Side-chain replacements in a minibinder against HxlR

The surface that the binder came to cover on HxlR, an HTH-type transcriptional activator from Bacillus subtilis, ran from helices across strands to a proline-rich loop. It mixed nonpolar side chains with charged ones, notably arginines. All structures and changes in binding described here came from computation, and none was measured.

Target sequence: MSRMDDKRFNCEKELTLAVIGGKWKMLILWHLGKEGTKRFNELKTLIPDITQKILVNQLRELEQDMIVHREVYPVVPPKVEYSLTPHGESLMPILEAMYEWGKGYMELIDIDKNVMKESL

Starting binder, a helical design of 83 residues: GEKEKRKEVKKLLKEMKKSEDNVRAVQYYPVLLYNLLKDLKNEKKKIKEVYDIYKKVFKRIPKKWKDQAEDMLIALKQLIEDQ

Each mutant was made from the best design so far, called the parent sequence, and compared with it. Replacements always refer to the binder. The starting design could not be placed reliably on the target, so it had no trustworthy contacts.

The first mutant, Q68L+A75V+Q78Y, left predicted binding about the same. These replacements made helix 4 more hydrophobic, which can help when side chains become buried, but the binder's placement stayed uncertain and the parent was kept.

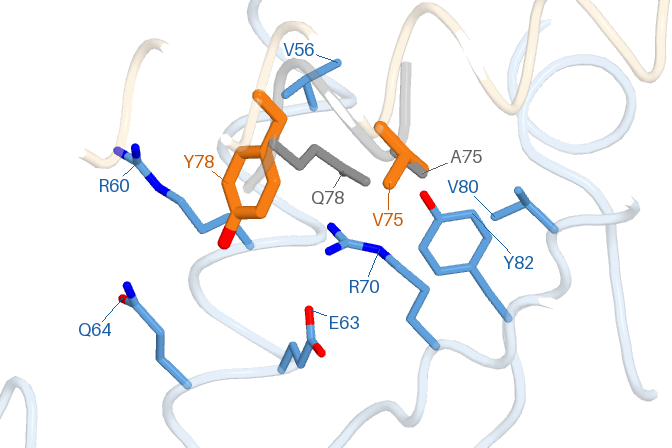
Q78Y and A75V with target Val56, Arg60, Arg70 and Val80, showing old side chains in gray, new ones in orange and target residues in blue. Here and below, any dashes link polar atoms that lie close in one sampled model; the discussion ignores those that don't recur across predictions.

I74V was predicted to be tolerated, without benefit. Trimming one carbon from this branched helix 4 side chain preserved its chemistry and left the docking unresolved.

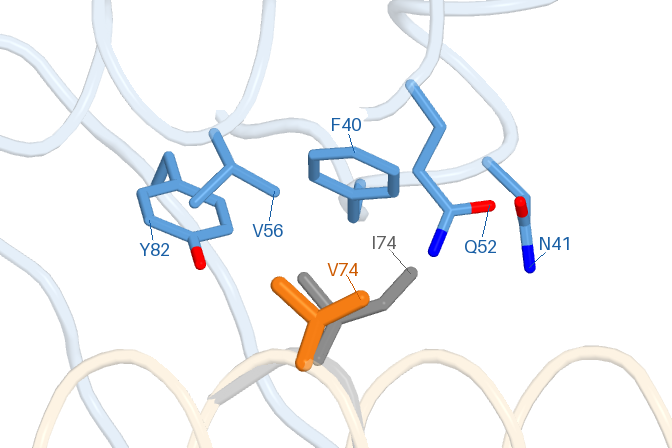
I74V with target Phe40, Asn41, Gln52, Val56 and Tyr82.

R24L, in helix 2, made little predicted difference. Removing a positive charge might suit an arginine-bearing target, but no dependable binding mode emerged.

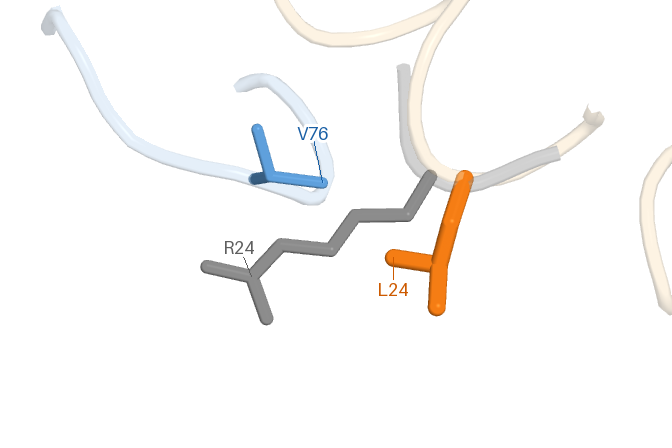
R24L with target Val76.

D82Y brought a predicted loss. An aromatic ring replaced an acid near the end of helix 4, and neither design offered reliable contacts to explain the result.

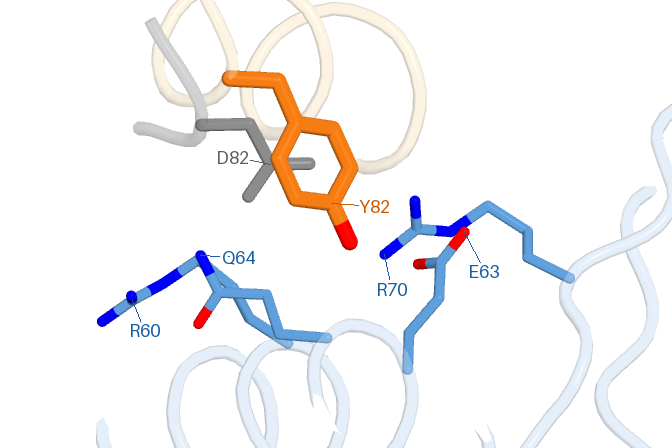
D82Y with target Arg60, Glu63, Gln64 and Arg70.

With Q68F+M72I+A75W, predicted binding was weaker. Added nonpolar bulk along helix 4 did not settle the binder onto the target, and no single replacement could be blamed.

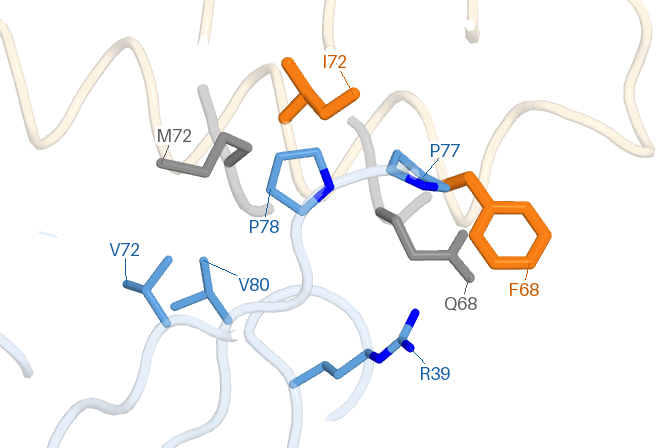
M72I and Q68F with target Arg39, Val72, Pro77 and Pro78.

Q68G was expected neither to help nor to hurt. Glycine removes the side chain and tends to loosen a helix, but this parent had no defined interface to disturb.

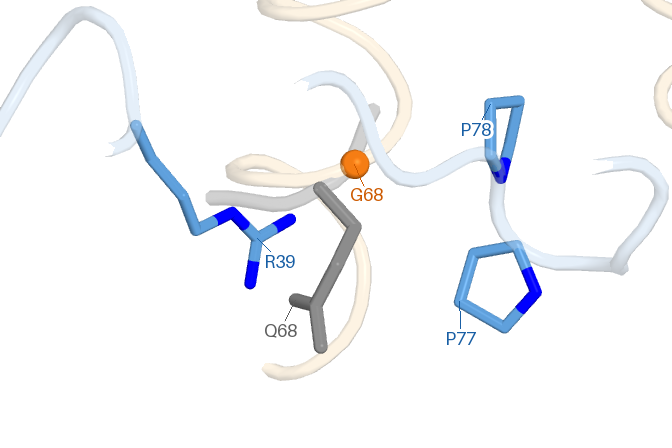
Q68G with target Arg39, Pro77 and Pro78.

D82Q was predicted to be damaging. The complex remained ill defined, but glutamine and tyrosine had now both fared worse than aspartate, suggesting that the negative charge at binder position 82 was useful.

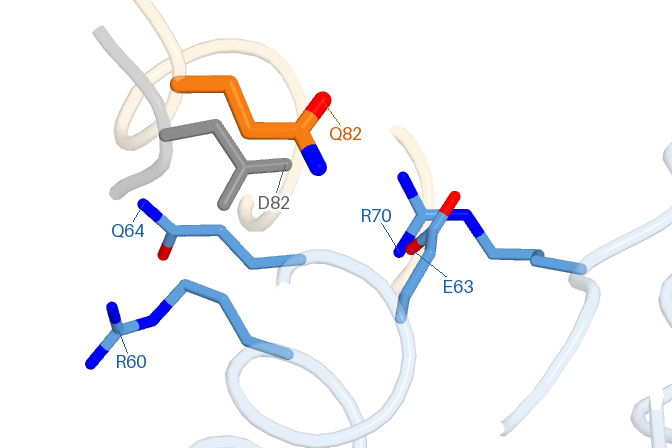
D82Q with target Arg60, Glu63, Gln64 and Arg70.

Predicted binding hardly moved with Q78E. Turning this helix 4 amide into an acid of similar size gave the binder no clearer seat on the target.

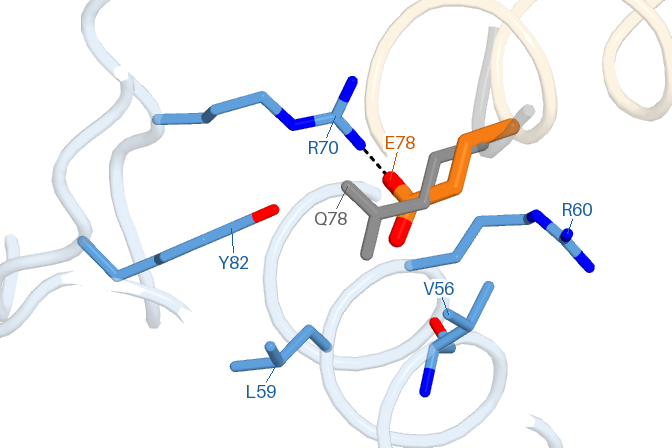
Q78E with target Val56, Leu59, Arg60 and Arg70.

D71Y was expected to hurt. It traded a small acid in helix 4 for a large ring, and without a credible docking geometry, lost charge could not be distinguished from added bulk.

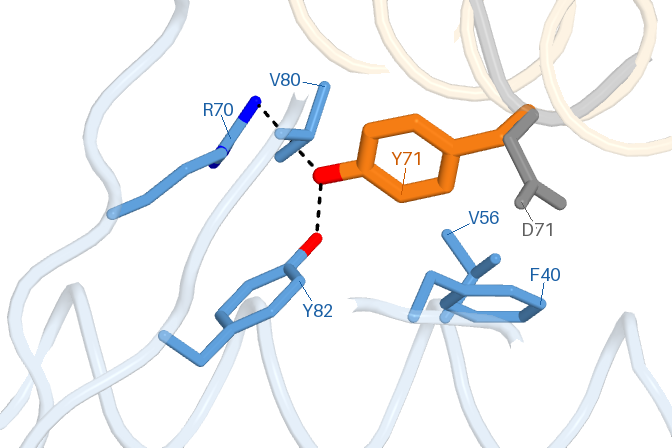
D71Y with target Phe40, Val80 and Tyr82, the old binder overlaid on the new pose.

N22D+Q68G+Q78E gave a predicted loss. The two helix 4 replacements had each been neutral alone, which pointed to the loop replacement N22D or to the combination. The placement was too uncertain to say more.

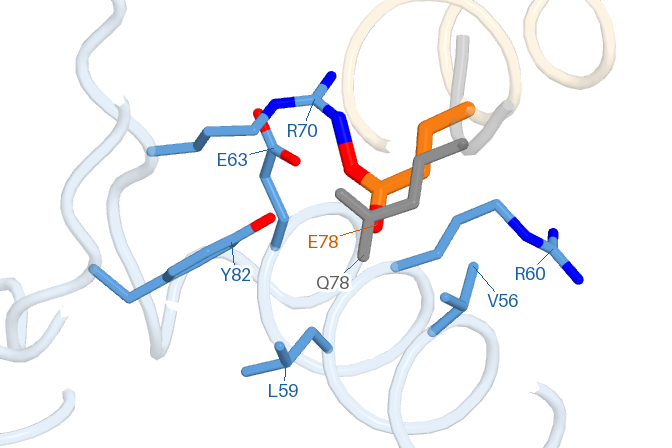
Q78E with target Val56, Leu59, Arg60 and Glu63.

For Y34M+Q68W+D71Y, predicted binding was weaker. This mutant removed an aromatic side chain from helix 2 and added two to helix 4, with its orientation on the target still unresolved. D71Y had hurt alone and may have contributed.

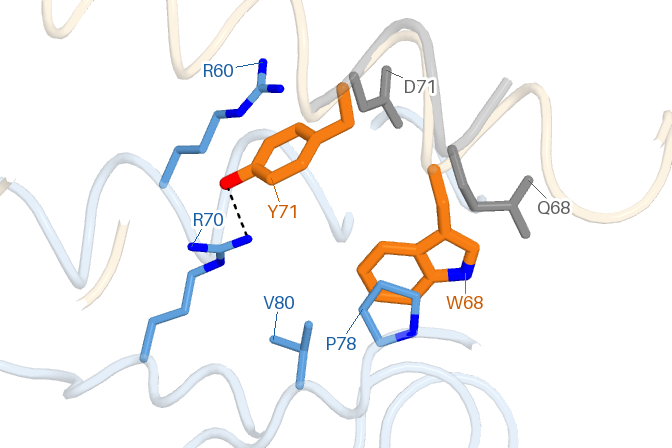
Q68W and D71Y with target Arg60, Arg70, Pro78 and Val80, the old binder overlaid on the new pose.

E70N produced a slight predicted loss. It removed an acid from helix 4, though no dependable contacts explained the effect. The starting design remained the parent sequence.

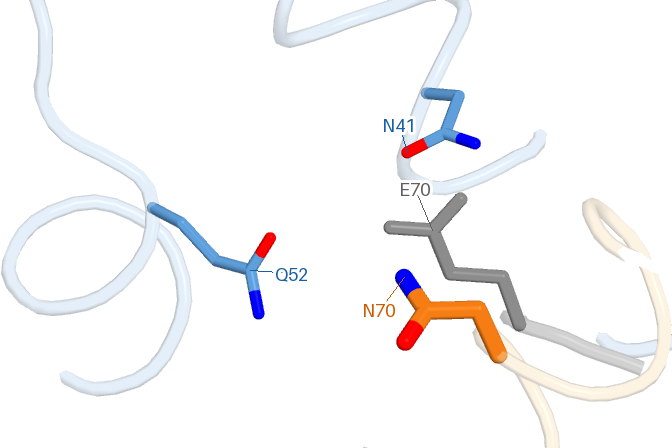
E70N with target Asn41 and Gln52.

N35H+K48E+Q78M produced a large predicted gain and became the parent sequence. The binder now took a well-defined position. Its Met78, in helix 4, nestled among target Phe40, Val56, Leu59, Arg60 and Arg70. Methionine is flexible and nonpolar, so it plausibly fitted these hydrophobic groups and arginine stems better than glutamine or glutamate. The rigid tyrosine tried earlier, alongside other replacements, had brought no gain.

In helix 2, binder His35 rested against target Val72 and hydrogen-bonded to its backbone, a useful way to engage an exposed strand. Binder Glu48, in helix 3, made no lasting contact. The structure thus pointed to Met78 and His35, but the gain belonged to the three replacements together.

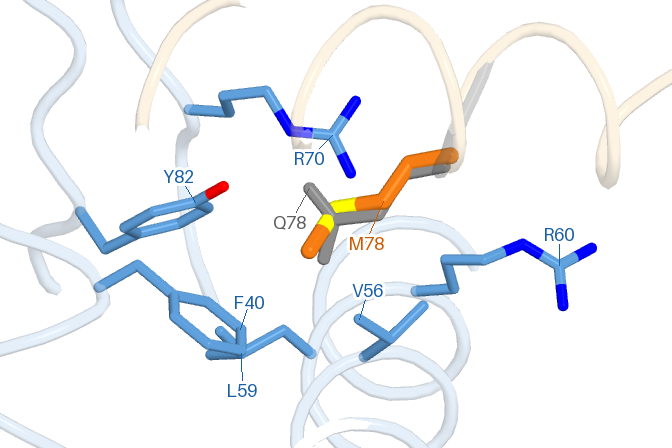
Q78M with target Phe40, Val56, Leu59, Arg60, Arg70 and Tyr82.

W65E+Q68K+M78Q was predicted to be severely damaging. In the parent's helix 4, Trp65 and Gln68 had both leaned on target Pro77, while Met78 occupied the nonpolar patch. With all three changed, the binder lost its defined placement. Restoring polar glutamine at position 78 was a plausible cause, although the others could have contributed.

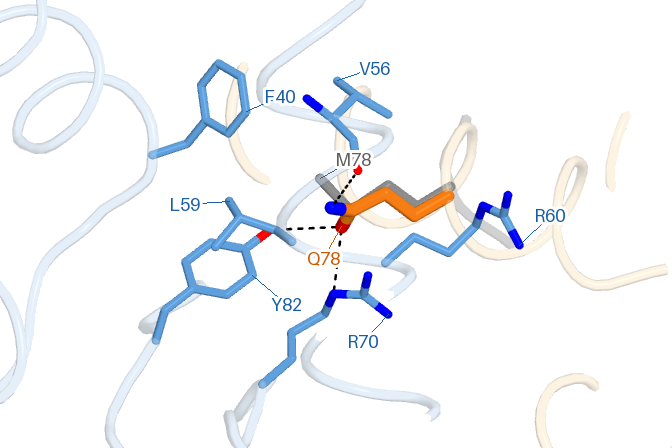
M78Q with target Phe40, Val56, Leu59 and Arg60.

H35Y+D71Y+M72Y led to a large predicted loss. In the parent, His35 had bonded to the backbone of target Val72, and binder Asp71 had formed a salt bridge with target Arg39 while touching target Val80. Binder Met72 had lain against target Val72 and Pro78. The mutant could no longer be placed reliably. The tyrosines removed a charge pair and may have crowded the target's strands, but their separate effects were unknown.

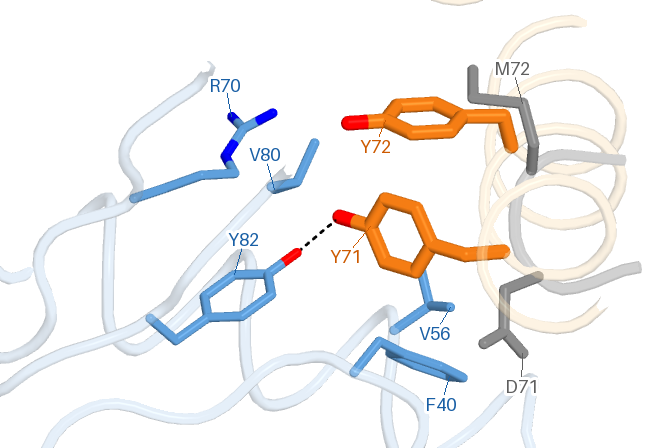
D71Y and M72Y with target Phe40, Arg70 and Val80, the old binder overlaid on the new pose.

W65E alone was predicted to be advantageous and was carried forward. Binder Glu65 touched target Pro77 as tryptophan had, so that contact did not require a large ring. Glutamate may have suited a partly exposed position or the site's positive charge, although it formed no salt bridge. The result also suggested that the earlier loss with W65E+Q68K+M78Q arose from Q68K, M78Q or the combination. A helpful replacement can be hidden within a damaging group.

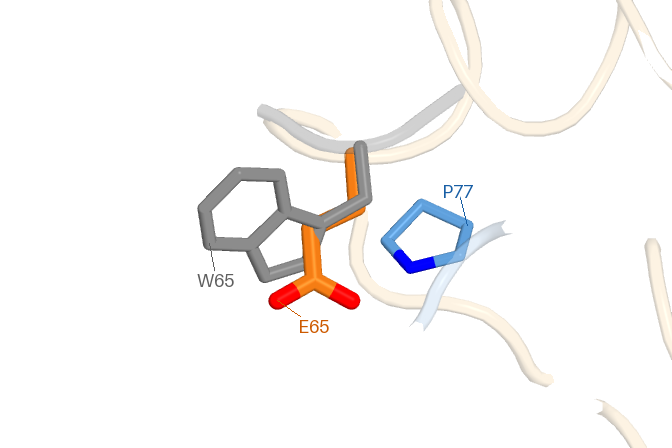
W65E with target Pro77.

E2D left predicted binding essentially unchanged and was not kept. Neither acid at this helix 1 position engaged the target steadily. Elsewhere, binder Asp71 gained packing against target Arg39, binder Glu81 paired with target Arg60, and binder Met78 lost touch with target Tyr82. Modelled contacts could evidently shift without a net benefit.

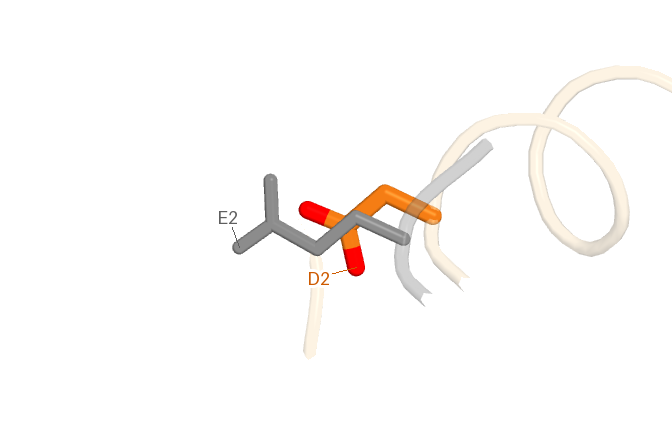
E2D, with no target residue near enough to be drawn.

With D39E, predicted binding was stronger, and the mutant became the parent sequence. Neither aspartate nor glutamate at this helix 2 position held a contact with the target. The neighboring binder Lys38, however, gained a salt bridge to target Glu63, while also approaching the like-charged target Arg70. Glutamate favors helices more than aspartate does and may have helped position the lysine, an indirect effect that could only be inferred.

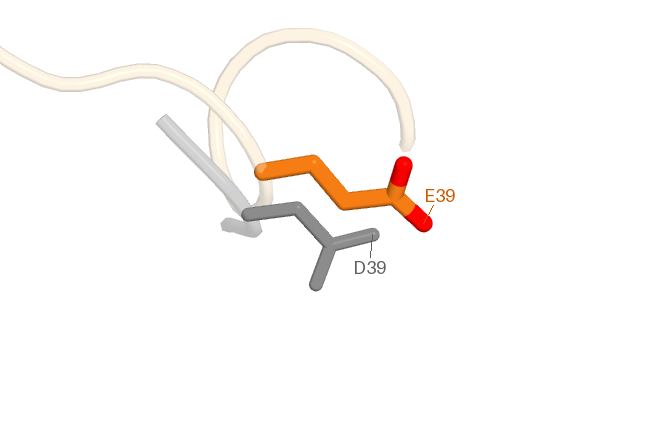
D39E, with no target residue near enough to be drawn.

Y34W was expected to hurt greatly and was set aside. Binder Tyr34, in helix 2, had hydrogen-bonded to target Arg70 and lain against target Val72. Tryptophan touched both but lost the hydrogen bond, consistent with its lack of an oxygen to accept one from arginine. Binder Met78 also lost contact with target Tyr82. Binder Glu81 gained a salt bridge to target Arg60, and binder Lys38 no longer sat close to target Arg70, yet these changes did not compensate. The tyrosine's hydroxyl, its smaller size or both probably mattered.

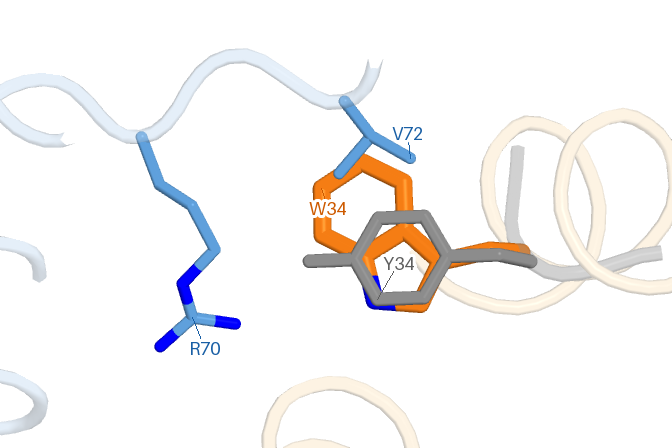
Y34W with target Arg70 and Val72.

The best design overall carried N35H+D39E+K48E+W65E+Q78M. Its predicted binding was far stronger than that of the starting design, and its interface was modelled with confidence.

Final sequence: GEKEKRKEVKKLLKEMKKSEDNVRAVQYYPVLLYHLLKELKNEKKKIEEVYDIYKKVFKRIPKKEKDQAEDMLIALKMLIEDQ

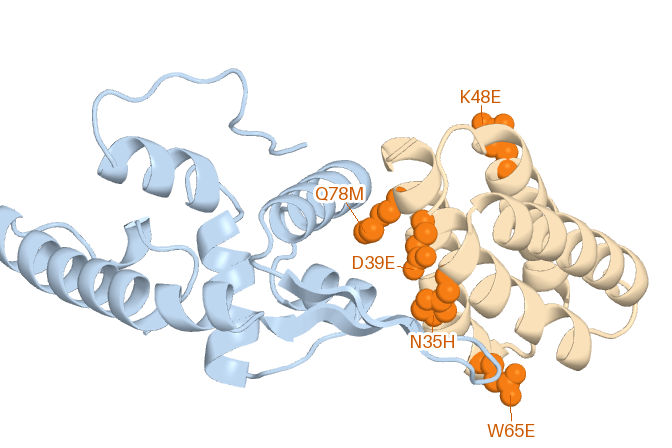
The whole final complex, with the target in pale blue, the binder in pale orange and side chains that differ from the start as orange spheres.

Taken together, the predictions favored a binder that met HxlR with helices 2 and 4, placing polar partners around a nonpolar center. On helix 4, that center called for a flexible hydrophobic side chain such as Met78, lying among target Phe40, Val56, Leu59, Tyr82 and the nearby arginines. Binder Ile74, Ala75 and Met72 extended the packing over target Phe40, Val80 and Val72, respectively.

Around the center, the favored design answered the target's arginines with acids. Binder Asp67 and Asp71 paired with target Arg39, and binder Asp82 with target Arg60, while binder Glu70 hydrogen-bonded to target Asn41. These contacts offered a possible reason for the early losses at binder positions 70, 71 and 82. Beside target Pro77, glutamate was preferred to tryptophan at binder position 65, and binder Gln68 bonded to the proline's backbone.

On helix 2, the predictions favored rings able to make specific hydrogen bonds: Tyr34 to target Arg70, and His35 to the backbone of target Val72. They also favored glutamate at binder position 39, next to the lysine that reached target Glu63. They argued against removing the interface acids of helix 4, loading that helix with aromatic rings, or enlarging Tyr34 to tryptophan. Less certainly, because the evidence came from combined replacements, they also argued against returning binder position 78 to a polar side chain.